# Side-chain swaps in an antibody Fv against a DUF2147 protein

The target, a DUF2147 domain-containing protein from Hyphomicrobiales: MRIHKTSARAALFGFATLAFACTGSALAQDVSGTWLRDTGASRVRFAKCGEAMCGMLAWLKDTNGPAKVGQRIFYDMKPSGAGKWSGSAFNPEDGKTYSGTMSLSGDILTTSGCVLGGMICRSVKWSRAN

The starting Fv: VH: EVQLVQSGAEVKKPGASVKVSCKASGYTFTDSIPHWVRQAPGQGLEWIGGIVVNRGTAFYRRKFQGRVTMTADTSTSTVYMELSSLRSEDTAVYYCARGDPDDDTYFAYWGQGTLVTVSS VL: DVQVTQSPSSLSASVGDRVTITCRSSQSSDGILPPNELSWYLHKPGKAPQLLIYEASKRASGVPDRFSGSGSGTDFTLTISSLQPEDFATYYCQQSDLDDYTFGQGTKVEIK

This is the structural model for those sequences.
């Protein structure tokens, strides 16, 4: 479905909730849950890890590769703007850790891995899995 | 239209350096990531590296690290590749290339190639 | 480093033949993180390479529809449905991975 942008942007940062301790929780809930990669090949589950969000591999279509269910992929994804997070991402296919970002727009989550201090990035899309 | 025009052929001795230029037109140069690719006689295409123009930051195939330097001159919309400590195996046609705007995952545009010959 | 292997290294064919070339990568394009993107090129001696296919299956502008790409994960195929005289060339696949780009060894398509 669509992003609850007005609550994420203004209310979650501002304050009907106390304000910021609570607003961070609302943004975390918006991205929390299970997401299906646009190729259908994997699912990732986001949940709180301390004050950040972490994404763990929840399901794989092909279990014969180096990626394993339960493996943490997205690390320390901290809010970096309305509907946006930044942190780190681990790629089991090459064993490397990249700087990572994600953004939520409606029911589409876009995640990016980056190198060279963010100068080169590639993105993939996820849809909310129910 | 997008054009990539390269400098002319070079003949070099082993141990020397060569600097090949690639002048770009028809697009916003500073938003681009030009790459260099070569083909030695009887061999396939080999990627050498690229440069993020607006940051001046180059990245190279590990094999060339330490021997190659890529630079960009935004005032002339020109990228350069300098290869040092030349060997006979470096004899090749050198191409500059780039993707479409906003997509650097493939090479849609290519220069005409520059033959570099390394011989005693 | 990503390894990219083409098969066959060469083949002989006649005008009108269906030609199939395969490309295998050591890294999956269906991965959890940013995809490795696969593209195909045509190269003739004395000319610059020409992009044929990007994102595994999308034809570049001006490329005839007899060229098609397919595949995902680690296995990709370029197909020429009816070979034309101008198609005798060497074909390369290429995989991009953020700041690391790798060409296959090439497949030479020769007239029978």
């Amino acid at each position: 479905m669509r992003i609850h942008k007005t609550s994420a942007r203004a209310a979650l940062f501002g304050f009907a909730t106390l304000a910021f301790a609570c607003t961070g929780s609302a943004l975390a809930q918006d991205v929390s849950g299970t997401w299906l990669r646009d190729t259908g090949a994997s699912r990732v589950r986001f949940a709180k890890c301390g004050e950040a969000m972490c994404g763990m591999l929840a399901w794989l279509k092909d279990t014969n590769g180096p990626a394993k269910v339960g493996q943490r992929i997205f690390y320390d994804m901290k809010p970096s703007g309305a509907g946006k997070w930044s942190g780190s991402a681990f790629n089991p296919e090459d064993g490397k850790t990249y700087s990572g970002t994600m953004s939520l727009s409606g029911d589409i989550l876009t995640t990016s891995g980056c190198v060279l201090g963010g100068m080169i990035c590639r993105s993939v899309k996820w849809s909310r899995a129910n | 239209e997008v054009q990539l025009v390269q400098s002319g052929a070079e003949v070099k001795k082993p141990g020397a350096s060569v600097k090949v230029s690639c002048k770009a037109s028809g697009y916003t140069f500073t938003d681009s990531i030009p790459h260099w690719v070569r083909q030695a006689p009887g061999q396939g295409l080999e990627w050498i590296g690229g440069i993020v123009v607006n940051r001046g930051t180059a990245f190279y195939r590990r094999k060339f690290q330490g021997r190659v330097t890529m630079t960009a001159d935004t005032s002339t919309s020109t990228v350069y590749m300098e290869l040092s400590s030349l060997r006979s195996e470096d004899t090749a046609v050198y191409y500059c290339a780039r993707g479409d705007p906003d997509d650097d995952t493939y090479f849609a545009y290519w220069g005409q190639g520059t033959l570099v010959t390394v011989s005693s | 480093d990503v390894q990219v292997t083409q098969s066959p290294s060469s083949l002989s064919a006649s005008v009108g033949d269906r030609v199939t070339i395969t490309c295998r990568s050591s890294q999956s394009s269906d991965g959890i993180l940013p995809p490795n993107e696969l593209s195909w090129y045509l190269h003739k001696p004395g000319k610059a390479p020409q992009l044929l296919i990007y994102e595994a299956s999308k034809r570049a502008s001006g490329v005839p529809d007899r060229f098609s790409g397919s595949g995902s994960g680690t296995d990709f195929t370029l197909t020429i449905s009816s070979l034309q005289p101008e198609d005798f060339a060497t074909y390369y696949c290429q995989q991009s991975d953020l700041d690391d780009y790798t060409f296959g060894q090439g497949t030479k398509v020769e007239i029978k």

All structures and binding effects here were computed, not measured. Numbering is sequential along each chain. Antibody residues carry a VH or VL label, and unlabelled residues are the target's.

The site lay mostly on target strands. CDR-L1 covered a patch including Phe74, Ala89 and Pro92, CDR-L3 met Tyr98, Val115 and Arg122, and CDR-H2 rested against Met119 and Ile120. Each step was compared with the baseline, the best design up to that point.

## Step 1: VL Q27K and VL L98W

VL Gln27 grazed Glu93 and Asp94, while VL Leu98 nestled among Tyr98, Val115, Ile120, Cys121 and Arg122. For this variant, expected binding was on par with the baseline's, so neither swap was kept. VL Lys27 formed a salt bridge with Asp94, and VL Trp98 preserved most of the packing, suggesting room for a larger hydrophobic group.

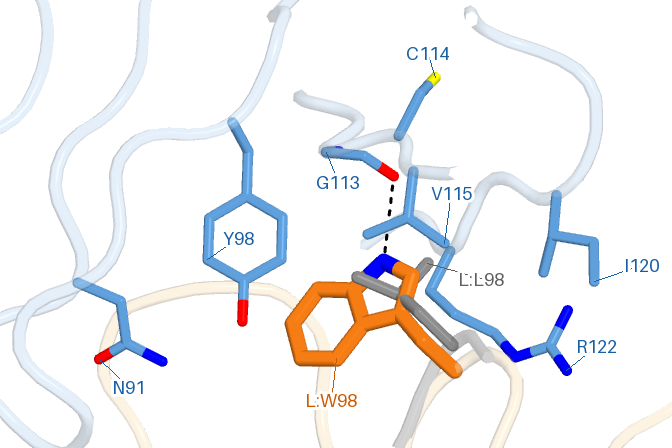
VL L98W, with the old side chain gray, the new one orange and target residues, including Tyr98, Val115 and Arg122, blue. Each close-up shows one of several predicted models, with close polar atoms joined by dashes; the text follows the consensus of the predictions, so the two can differ.

## Step 2: VH D104T and VL L98T

VH Asp104 only brushed Arg122, which VL Leu98 packed against. With both swaps, the modelled complex was weaker. VH Thr104 made no lasting contact, and VL Thr98 reached only Val115 and Ile120, probably too short to replace leucine.

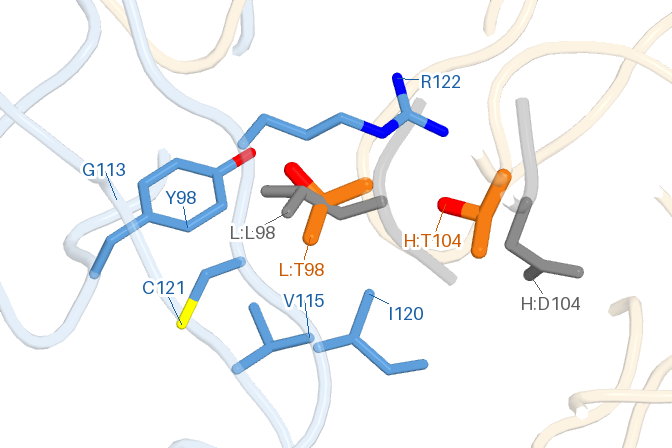
VL L98T and VH D104T with Tyr98, Val115, Ile120 and Arg122.

## Step 3: VL P34F

VL Pro34 lay against Gly113 and Arg122. After the swap, the Fv was predicted to hold the target more tightly, and it became the baseline. VL Phe34 kept both contacts and added Asn91 and Tyr98, so its ring likely covered surface that proline had missed.

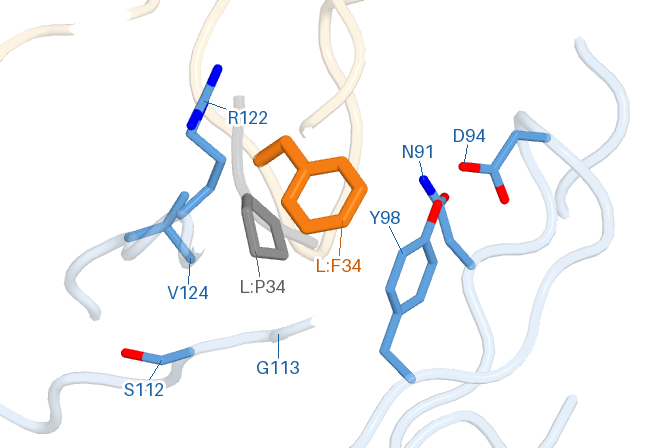
VL P34F with Asn91, Tyr98, Gly113 and Arg122.

## Step 4: VH R55V

VH Arg55 leaned on Met119. Expected binding for the valine variant matched that of the baseline, which stayed in place. Valine also met Met119, suggesting that this contact needed no charge.

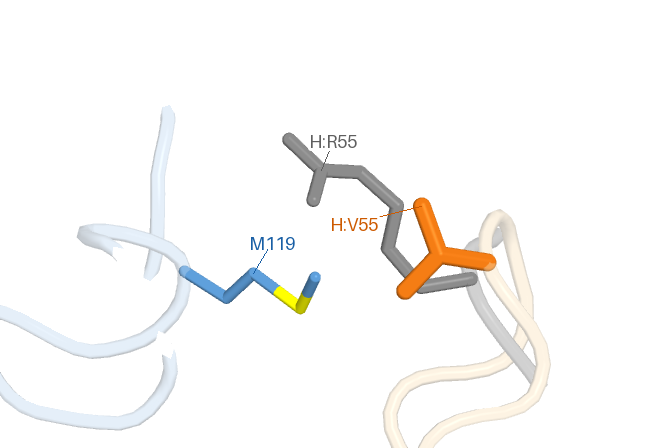
VH R55V with Met119.

## Step 5: VH D104E and VL F34E

VH Asp104 had a backbone hydrogen bond with Arg122, and VL Phe34 lay against Tyr98 and its neighbors. With the two glutamates, the computed complex was far weaker. VH Glu104 merely grazed Lys5. VL Glu34 lost most of the ring's packing and sat near Asp94, which probably repelled it.

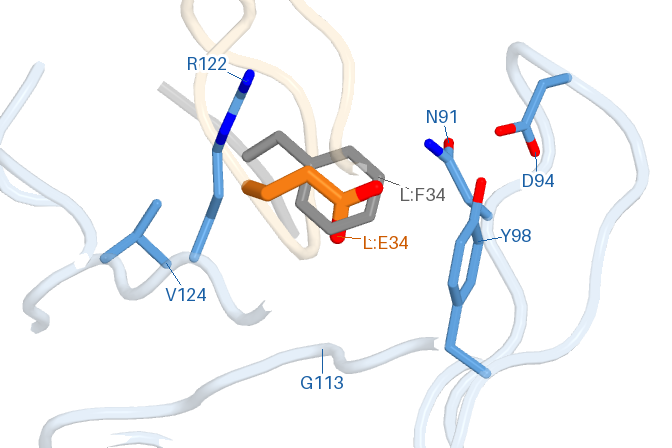
VL F34E with Asp94, Tyr98 and Arg122.

## Step 6: VL S28F and VL E37D

VL Ser28 hydrogen-bonded to Glu93, and VL Glu37 formed a salt bridge with Arg122. After these swaps, the predicted grip was about as tight, and the baseline stood. VL Phe28 packed against Gly65, Pro66 and Glu93, perhaps offsetting the lost hydrogen bond, while VL Asp37 kept the bridge.

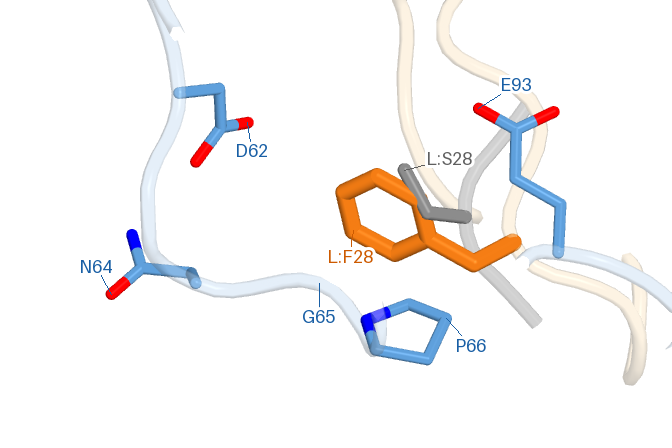
VL S28F with Gly65, Pro66 and Glu93.

## Step 7: VL F34R and VL E37D

VL Phe34 spanned Asn91, Tyr98, Gly113 and Arg122, the last also paired with VL Glu37. This variant was expected to bind on par with the baseline and was set aside. VL Asp37 retained the salt bridge, but VL Arg34 only skimmed Arg37 and Val124. New backbone hydrogen bonds from VL Ile32 to Arg37 and Glu93 may have compensated.

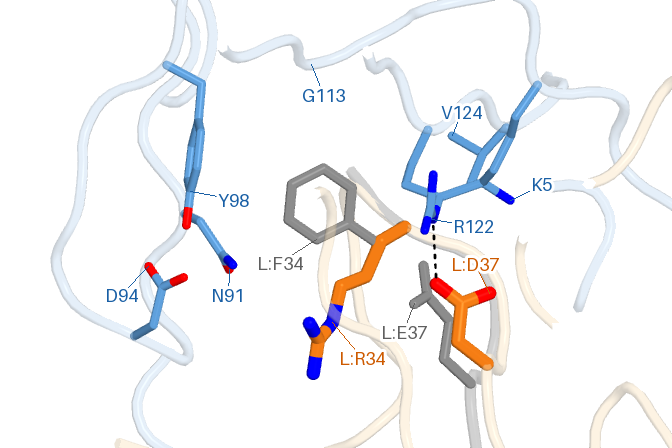
VL F34R and VL E37D with Tyr98, Arg122 and Val124.

## Step 8: VL I32L and VL D97S

VL Ile32 touched Leu60, and VL Asp97 sat near the like-charged Asp94. With both swaps, the modelled complex was tighter and became the baseline. The pose shifted: VL Leu32 met Leu57 and Pro92, VL Ser97 made a backbone hydrogen bond with Arg122, and VL Asp30 gained a salt bridge to Arg37 and a hydrogen bond to Thr39. Relieved repulsion may have helped, though neither swap was tested alone.

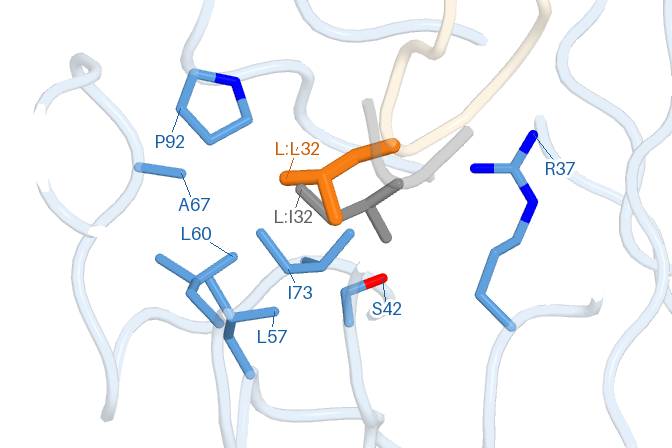
VL I32L with Leu57, Leu60 and Pro92.

## Step 9: VL S97G and VL D99I

VL Ser97 bonded to Arg122, and VL Asp99 touched Val115. After the swaps, the Fv was predicted to hold on about as tightly, leaving the baseline unchanged. VL Gly97 kept the backbone bond and VL Ile99 added Ile120, a gain perhaps cancelled by VL Asp30 losing its bonds.

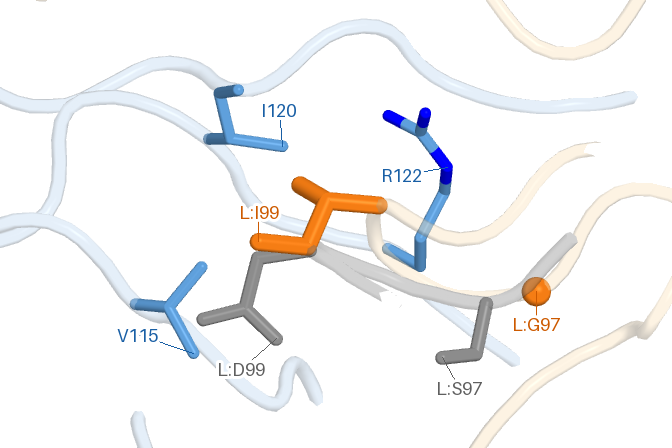
VL D99I and VL S97G with Val115, Ile120 and Arg122.

## Step 10: VL S28N and VL F34R

VL Ser28 now hardly reached Glu93, while VL Phe34 rested on Tyr98 and Arg122. Expected binding for this variant was far weaker. VL Asn28 stayed marginal. VL Arg34 bonded to Arg37, Asp94 and Tyr98, but VL Asp30 and VL Pro35 lost their bonds to the target. In this pose, the new polar contacts apparently could not repay those losses and the missing ring.

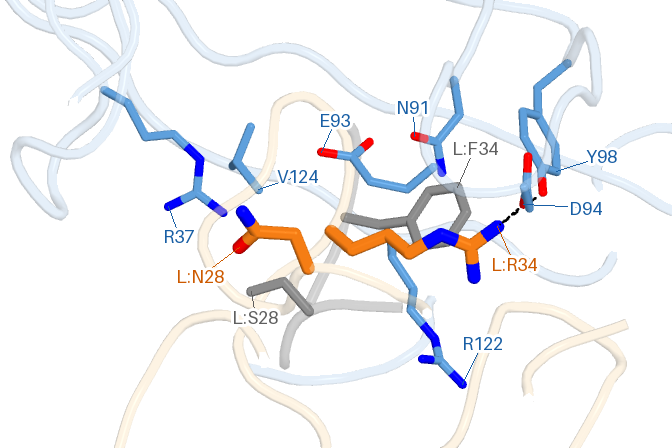
VL F34R and VL S28N with Arg37, Glu93, Asp94 and Tyr98.

## Step 11: VL S97A

VL Ser97 held Arg122 through a backbone hydrogen bond. With alanine, the computed complex was weaker. The pose moved and that bond vanished, along with those of VL Asp30. Since glycine had kept the Arg122 bond, loop geometry may have mattered more than the hydroxyl.

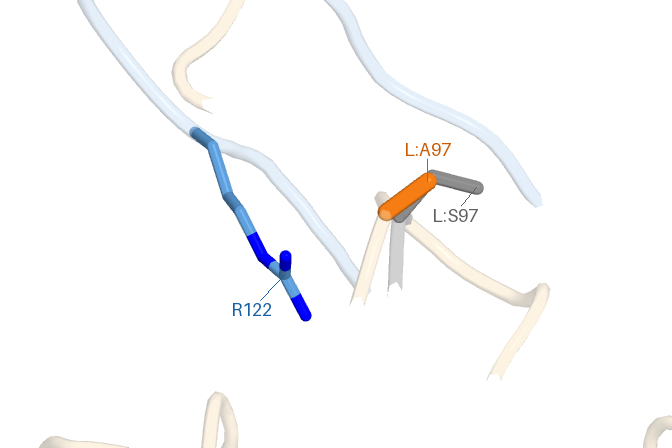
VL S97A with Arg122.

## Step 12: VH T105S and VL F34N

VH Thr105 and VL Phe34 both pressed against Arg122, the ring also against Tyr98. After the swaps, the predicted hold was looser. Both smaller residues made only glancing contact, so lost packing was the likely cause.

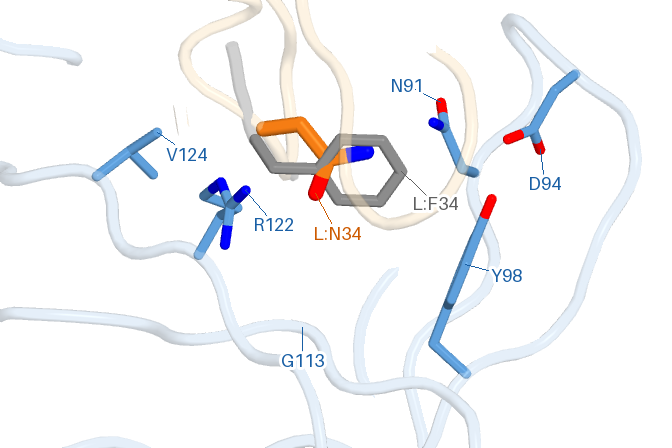
VL F34N with Asn91, Tyr98 and Arg122.

## Step 13: VH I33S and VL G31D

VH Ile33 had no consistent contact, and VL Gly31 made a backbone hydrogen bond with Arg37. This variant was expected to bind more weakly. The pose shifted, with VH Ser33 still unengaged. VL Asp31 made its backbone bond with Ser42 instead and approached Glu93, where like charges probably repelled.

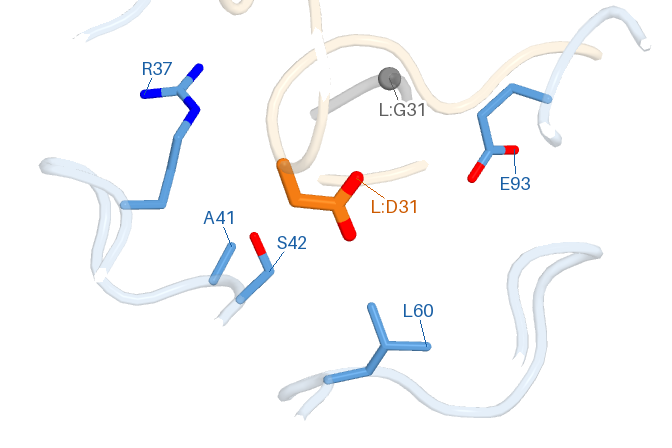
VL G31D with Arg37, Ser42 and Glu93, the old binder overlaid on the new pose.

## Step 14: VL S97E and VL L98E

VL Ser97 bonded to Arg122, and VL Leu98 filled the patch around Tyr98 and Val115. With both swaps, the modelled complex was far weaker. In an altered pose, VL Glu97 lost steady contact, and VL Glu98 shed most of the packing despite a salt bridge to Lys96. Carboxylates likely suited this largely nonpolar patch poorly.

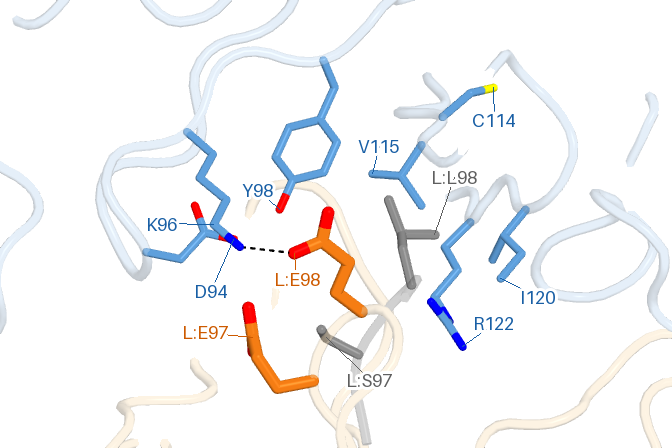
VL L98E and VL S97E with Lys96, Tyr98, Val115 and Arg122.

## Step 15: VH F59N

VH Phe59 covered Leu116 and Ile120. After the swap, the predicted grip was much the same, and the baseline was retained. Asparagine kept only Leu116, but VH Ile33 picked up Ile120, possibly making up the difference.

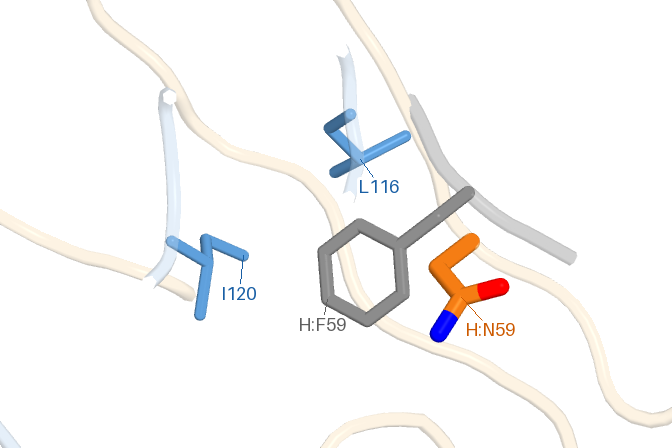
VH F59N with Leu116 and Ile120.

## Step 16: VL S96A and VL D99N

VL Ser96 had a backbone hydrogen bond with Arg122, and VL Asp99 touched Val115. Expected binding was stronger than the baseline's, and both swaps were kept. Those contacts persisted, and VL Tyr101 regained a hydrogen bond to Arg122, perhaps through a subtle settling of the loop.

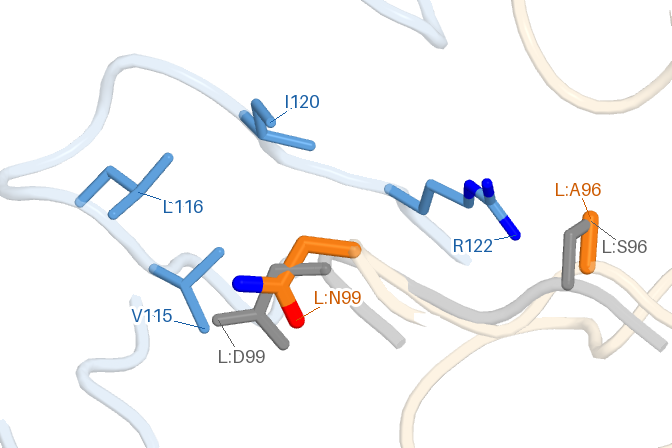
VL D99N and VL S96A with Val115 and Arg122.

## The final design

The best design combined VL I32L, P34F, S96A, D97S and D99N. It was predicted to bind far more strongly than the starting Fv, with a confidently modelled interface.

Its sequence: VH: EVQLVQSGAEVKKPGASVKVSCKASGYTFTDSIPHWVRQAPGQGLEWIGGIVVNRGTAFYRRKFQGRVTMTADTSTSTVYMELSSLRSEDTAVYYCARGDPDDDTYFAYWGQGTLVTVSS VL: DVQVTQSPSSLSASVGDRVTITCRSSQSSDGLLFPNELSWYLHKPGKAPQLLIYEASKRASGVPDRFSGSGSGTDFTLTISSLQPEDFATYYCQQASLNDYTFGQGTKVEIK

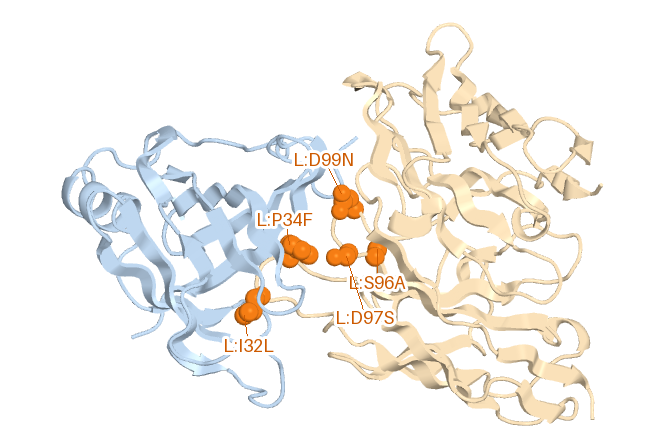
The final complex, with the target pale blue, the Fv pale orange and changed side chains as orange spheres.

## What this target wants from a binder

The predictions favored an interface carried mainly by VL, with hydrophobic side chains in both contacting loops: VL Leu32 against Leu57 and Pro92, VL Leu33 against Phe74, and VL Phe34 and VL Leu98 against Tyr98 and Arg122. Tryptophan appeared tolerable at VL 98. VH covered Leu116, Met119 and Ile120, and accepted smaller residues at VH 55 and VH 59.

The favored polar contacts centered on two target arginines. Arg122 made backbone hydrogen bonds with small, neutral VL Ala96 and VL Ser97, and also bonded to VL Tyr101, with neutral VL Asn99 in the same loop. Arg37 paired with VL Asp30 and the backbone of VL Gly31.

The predictions disfavored acidic side chains at VL 31, 34 and 97, which could approach Glu93 or Asp94, and generally disfavored polar replacements at VL 34 and 98, even with a new salt bridge. Most of this evidence came from paired swaps, so the preferences of individual positions remain inferences.